Side-chain replacements in a minibinder against a GNAT family N-acetyltransferase

Target, an N-acetyltransferase from Oxalobacteraceae: MLTEIRQATQSDHDAICLLAEEINLQHHAHSPHVFSAPPGIERDADFWRAAIDDGDGILLLATREQRVVGLLRARMMLPAETPFLRSRSVCHIGTVVVTVSMQGQGIGKLLLDESERWARSNAAEEIRLEVFDANGAAIGFYDAVGFGMQSHIMTKALLPL

Starting binder, 63 residues: MNDEFGGADLSEEDEAEFERLKQRQVDARRRAARDPESRARYRELLEEIFRFMDEHGGEAPNV

The binder's two helices lie against a target helix bearing Leu18, Glu22, Leu25 and Gln26, and against target residues Thr99 to Ser101. Its C-terminal tail reaches between target strand residues Val96 to Val98 and the target helix carrying Phe141 and Tyr142.

All structures and binding effects here come from computation, not experiment. Each mutant is made from and compared with the template, the best design so far. Residues belong to the binder unless identified as the target's.

1. R29V/F50L lowers computed binding and is discarded. In the template, Arg29 forms a salt bridge with target Glu22, while Phe50 rests on target Glu22, Leu25 and Gln26. The mutant cannot be placed reliably, so the cost of each smaller side chain is unknown.

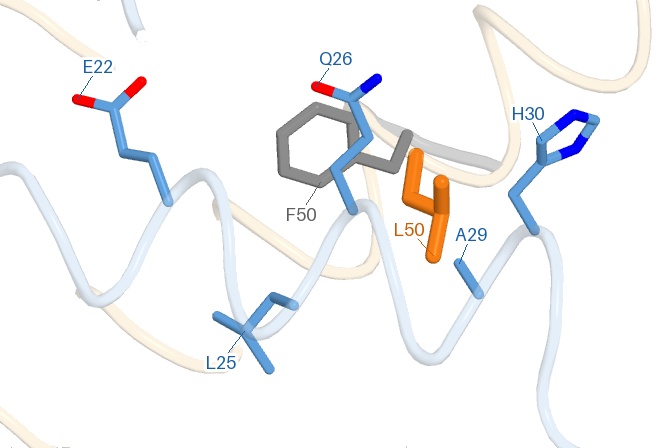
F50L, overlaid on the template's pose, with the old side chain gray, the new one orange, and target Glu22, Leu25 and Gln26 among the residues in blue. These views use one predicted model apiece and draw its polar contacts as dashes; the description keeps to bonds found in a majority of the models.

2. With D54V/V63I, computed binding goes up. Asp54, on the second helix, had no lasting partner, whereas valine meets target Ala29 and His30. Ile63 keeps the terminal backbone hydrogen bond to target Val96 and extends its packing to target Leu129. Either nonpolar gain may outweigh the polar bonds lost elsewhere, and both replacements enter the template.

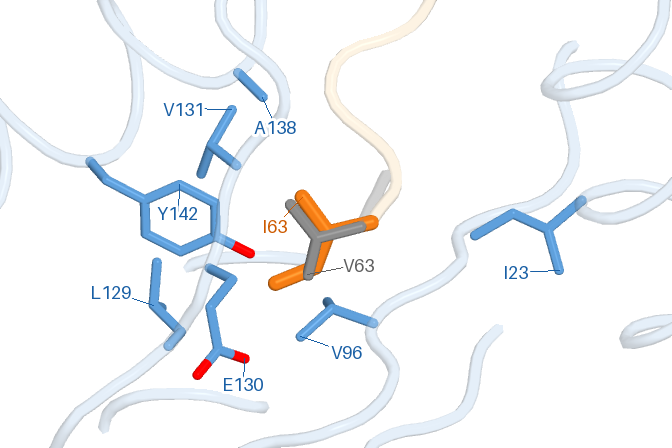
V63I among target Val96, Leu129 and Tyr142.

3. V54R/E59Q leaves computed binding about level, and the template stands. Arg54 still touches target His30 and hydrogen-bonds to the backbone of target Ala29. In the tail, Gln59 retains glutamate's bond to target Asn135 and adds one to target Gln26, without evident net benefit.

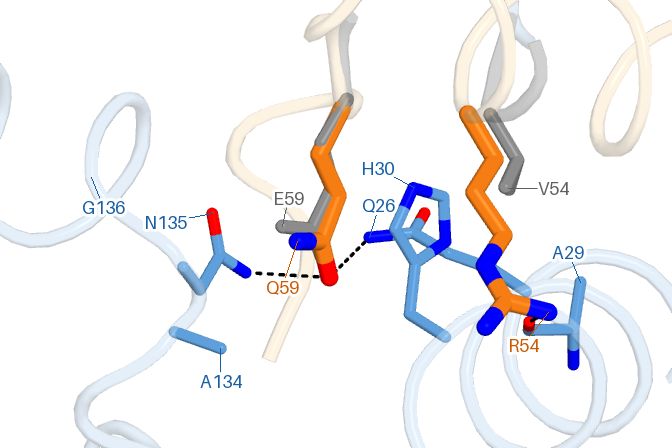
V54R/E59Q beside target Gln26, Ala29, His30 and Asn135.

4. Computed binding drops sharply for F50L/P61T, which is set aside. Pro61 lay against target Ala137 and Ala138 and may have stiffened the tail. Both mutants containing Leu50 lack a dependable pose, which casts suspicion on losing the aromatic ring, although neither isolates it.

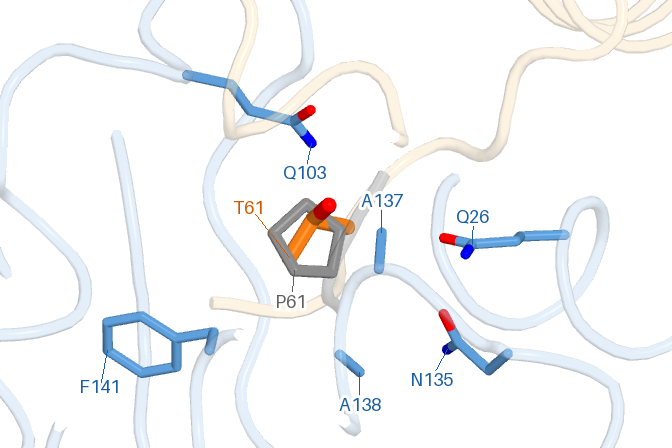
P61T near target Ala137, Ala138 and Phe141.

5. F50Y sends computed binding down and is not kept. The added hydroxyl hydrogen-bonds to target Glu22, but the ring loses contact with target Leu25. Nonpolar packing appears to be worth more here than the new bond.

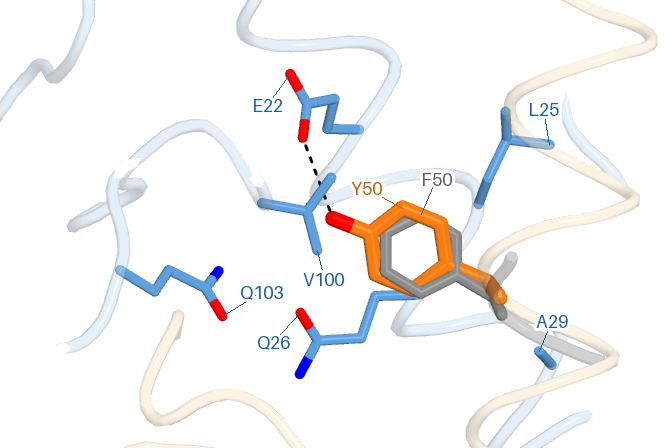
F50Y with target Glu22, Leu25 and Gln26.

6. V54E causes a large fall in computed binding, so valine stays. No trustworthy complex emerges. A carboxylate is costly to remove from water and plausibly suits the patch at target Ala29 and His30 less well than valine does.

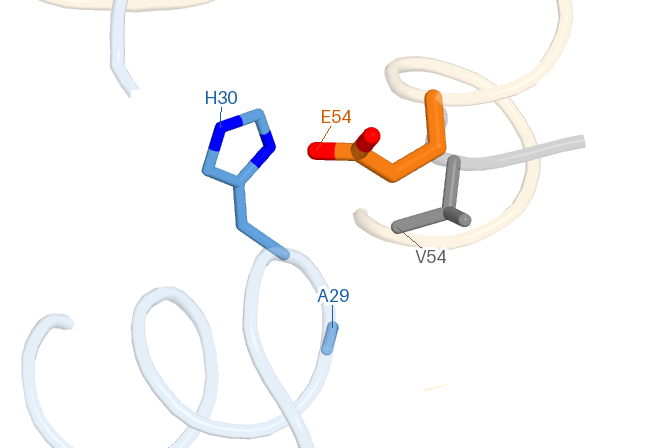
V54E beside target Ala29 and His30.

7. For A60E/I63L, computed binding goes down, and neither is retained. Leu63 keeps isoleucine's partners. Glu60 forms a hydrogen bond to target Gln103, but Asn62 loses its own to that residue, and the backbone bond from position 60 to target Gln26 disappears. The larger side chain at 60 may disturb the tail, though leucine's different branching could also matter.

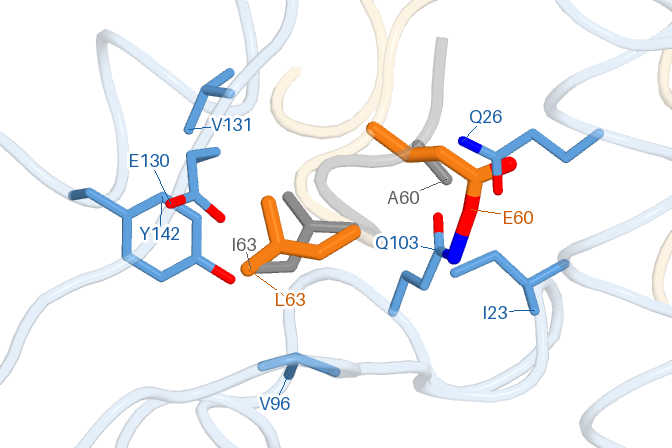
A60E/I63L with target Gln26, Val96, Gln103 and Tyr142.

8. E4Q/R30K makes little difference to computed binding and is not adopted. Gln4, in the N-terminal loop, gains hydrogen bonds to target Val100 and Gln103, while Asn62 loses its bond to the latter. Lys30, like arginine, leaves a positive charge beside target Arg67.

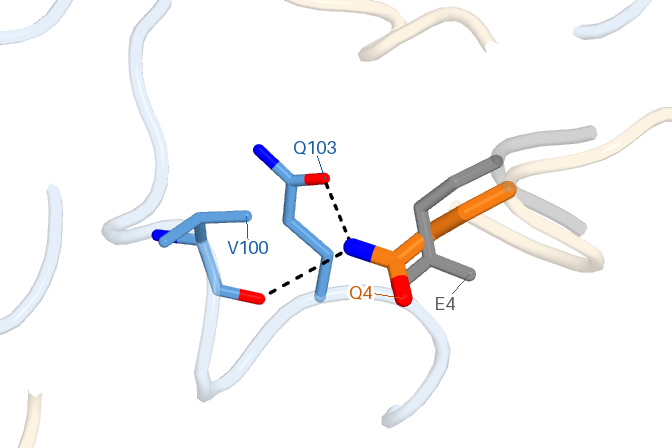
E4Q near target Val100 and Gln103.

9. A33W/N62V brings computed binding far down and is rejected. Asn62 hydrogen-bonded to target Gln26, Gln103 and the Val98 backbone, which a valine side chain cannot do. Tryptophan adds bulk where Ala33 only grazed target Leu18. With no reliable pose, either replacement could be responsible.

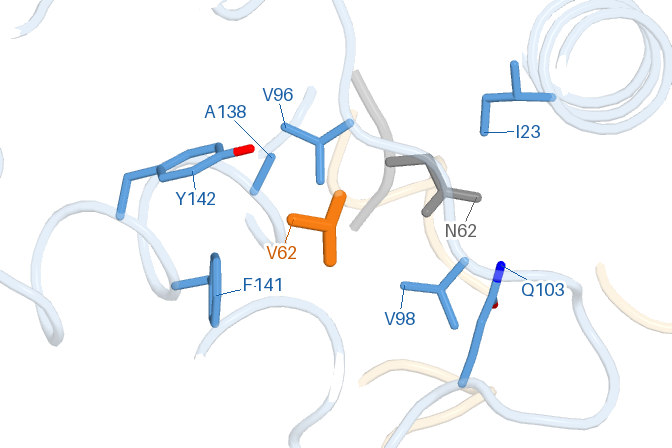
N62V among target Ile23, Val98 and Gln103.

10. Computed binding declines with E47D/E59D, so both glutamates remain. Shortening residue 47 removes its contact with target Leu25. Asp59 trades the hydrogen bond to target Asn135 for bonds to the backbone of target Gly136 and Ala137. Since charge is conserved, reach probably matters at one or both positions.

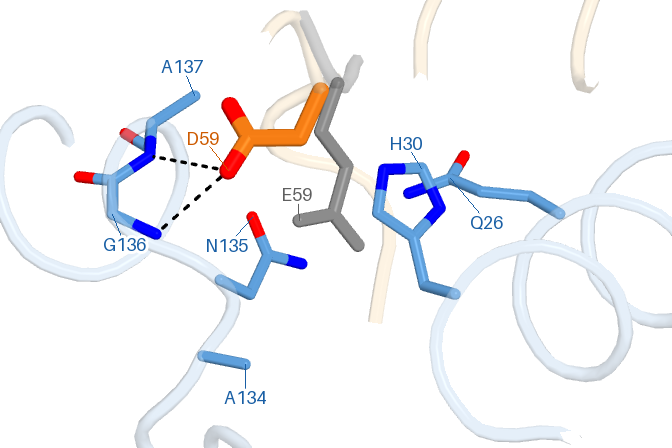
E59D beside target Asn135, Gly136 and Ala137.

11. R30A/G58M raises computed binding and becomes the template. Alanine removes a positive charge from the first helix next to target Arg67, presumably easing repulsion. Met58 merely retains glycine's backbone bond to target His30, though it may restrict the loop, where Glu59 gains a bond to target Gln26. The two contributions cannot be separated.

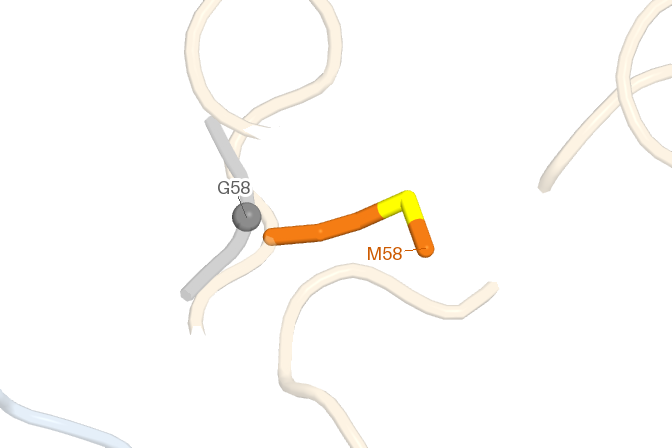
G58M, with no target residue near enough to draw.

12. R39K/P61V takes computed binding down and is dropped. Lys39 loses arginine's salt bridge to target Asp14 and its contact with target Leu18. Val61 touches the same residues as proline, but neighbouring Glu59 and Ala60 lose their bonds to target Gln26. The cost could thus arise in the helix, the tail or both.

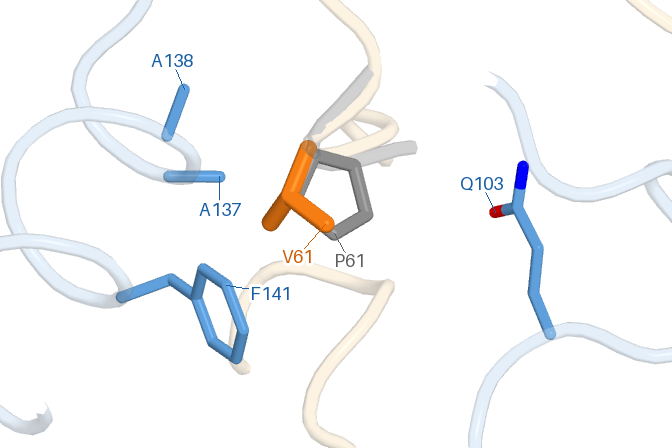
P61V against target Ala137, Ala138 and Phe141.

13. With E59T, computed binding falls, and the template is unchanged. Glutamate hydrogen-bonded to target Gln26 and Asn135 while lying against target His30. Threonine gives up these interactions and bonds to the backbone of target Ala137. Like aspartate, it seems too short to span the site.

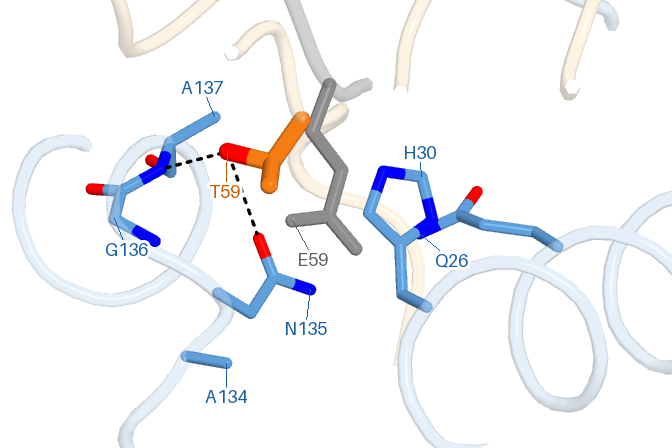
E59T with target Gln26, His30, Asn135 and Ala137.

14. D3P/V54E reduces computed binding and is not carried forward. Pro3 loses only the glancing contacts of aspartate. Glu54 keeps valine's partners and hydrogen-bonds to target His30, but the Met58 backbone loses its bond to that histidine. The result agrees with mutant 6 in disfavoring glutamate here, although proline may contribute.

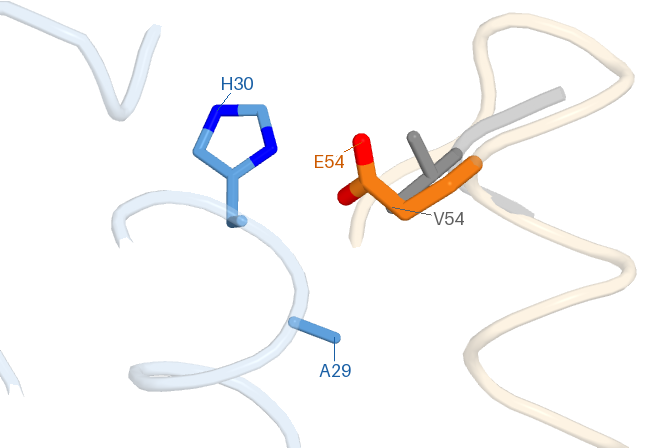
V54E next to target Ala29 and His30.

15. Computed binding goes up with R29L, which joins the template. Arg29, on the first helix, touched target Leu19 and bonded to the backbone of target Val68, but no longer made its original salt bridge. Leucine instead settles against target Leu18 and Thr99, suggesting that nonpolar packing serves better. Valine in mutant 1 is no fair comparison, being shorter and accompanied by F50L.

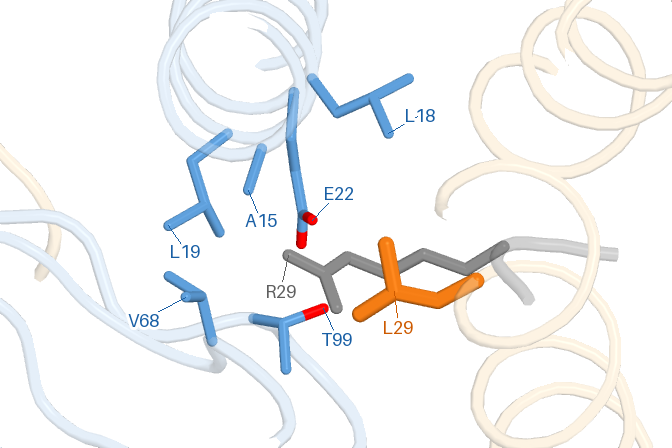
R29L among target Leu18, Leu19, Val68 and Thr99.

16. E4D/Q25V lowers computed binding greatly and is discarded. Gln25, on the first helix, hydrogen-bonded to target Glu22, Thr99 and Ser101, whereas valine only brushes target Thr99 and Val100. Losing this network is a likely cause, but Asp4 cannot be excluded, even though it still contacts target Gly104.

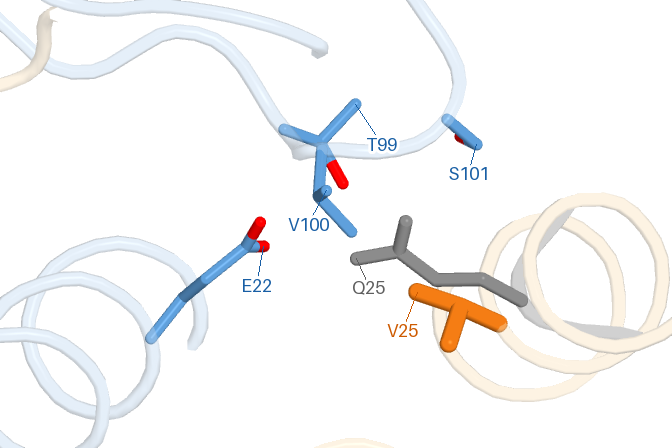
Q25V facing target Glu22, Thr99 and Ser101.

17. A60S moves computed binding down, so alanine remains. Serine hydrogen-bonds to target Gln26 and Gln103, but both its own backbone and Glu59 lose their bonds to target Gln26. As with glutamate in mutant 7, a polar side chain here seems to compete with existing bonds.

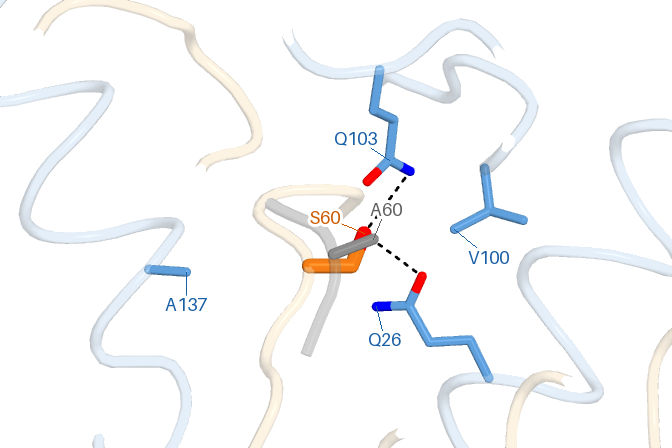
A60S near target Gln26 and Gln103.

18. For E4D/E59T, computed binding falls steeply, and the template is retained. Thr59 again forfeits the bonds to target Gln26 and Asn135, while Asp4 scarcely reaches target Gly104. The fall exceeds that for E59T alone, hinting that Asp4 adds a cost, although the templates differ.

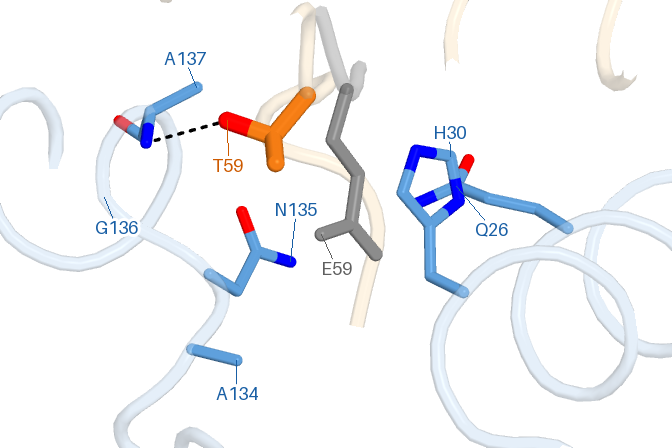
E59T beside target Gln26, Asn135 and Ala137.

The best design overall is mutant 15, which carries R29L/R30A/D54V/G58M/V63I and has computed binding far above that of the starting binder.

Final binder: MNDEFGGADLSEEDEAEFERLKQRQVDALARAARDPESRARYRELLEEIFRFMVEHGMEAPNI

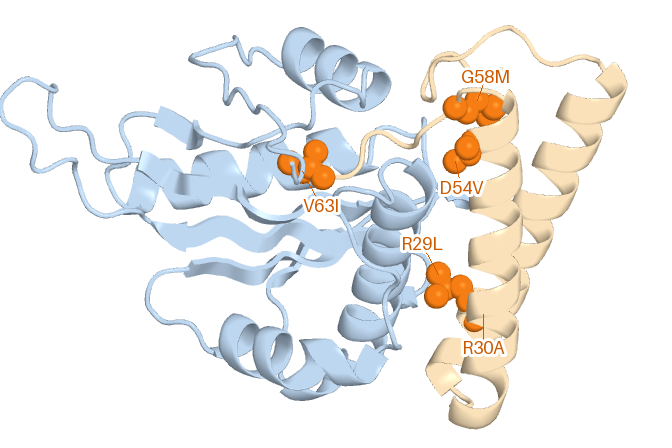
The final complex, with the target pale blue, the binder pale orange and the side chains that differ from the start as orange spheres.

Along the binder's helices, the predictions favor nonpolar side chains: leucine at 29 against target Leu18, phenylalanine at 50 against target Leu25, and valine at 54 against target Ala29 and His30, although arginine appears tolerated there. Evidence from paired replacements also supports Gln25 for its hydrogen bonds, Arg39 opposite target Asp14, and a small neutral residue at 30 beside target Arg67.

In the tail, they favor a long polar side chain at 59 that reaches target Gln26 and Asn135, and alanine at 60. Less directly, they support Pro61, the hydrogen-bonding Asn62, and Ile63 against target Leu129. They disfavor an acid at 54, tyrosine at 50, shorter side chains at 59 and possibly 4, and polar groups at 60 that gain hydrogen bonds at the expense of those the tail already makes.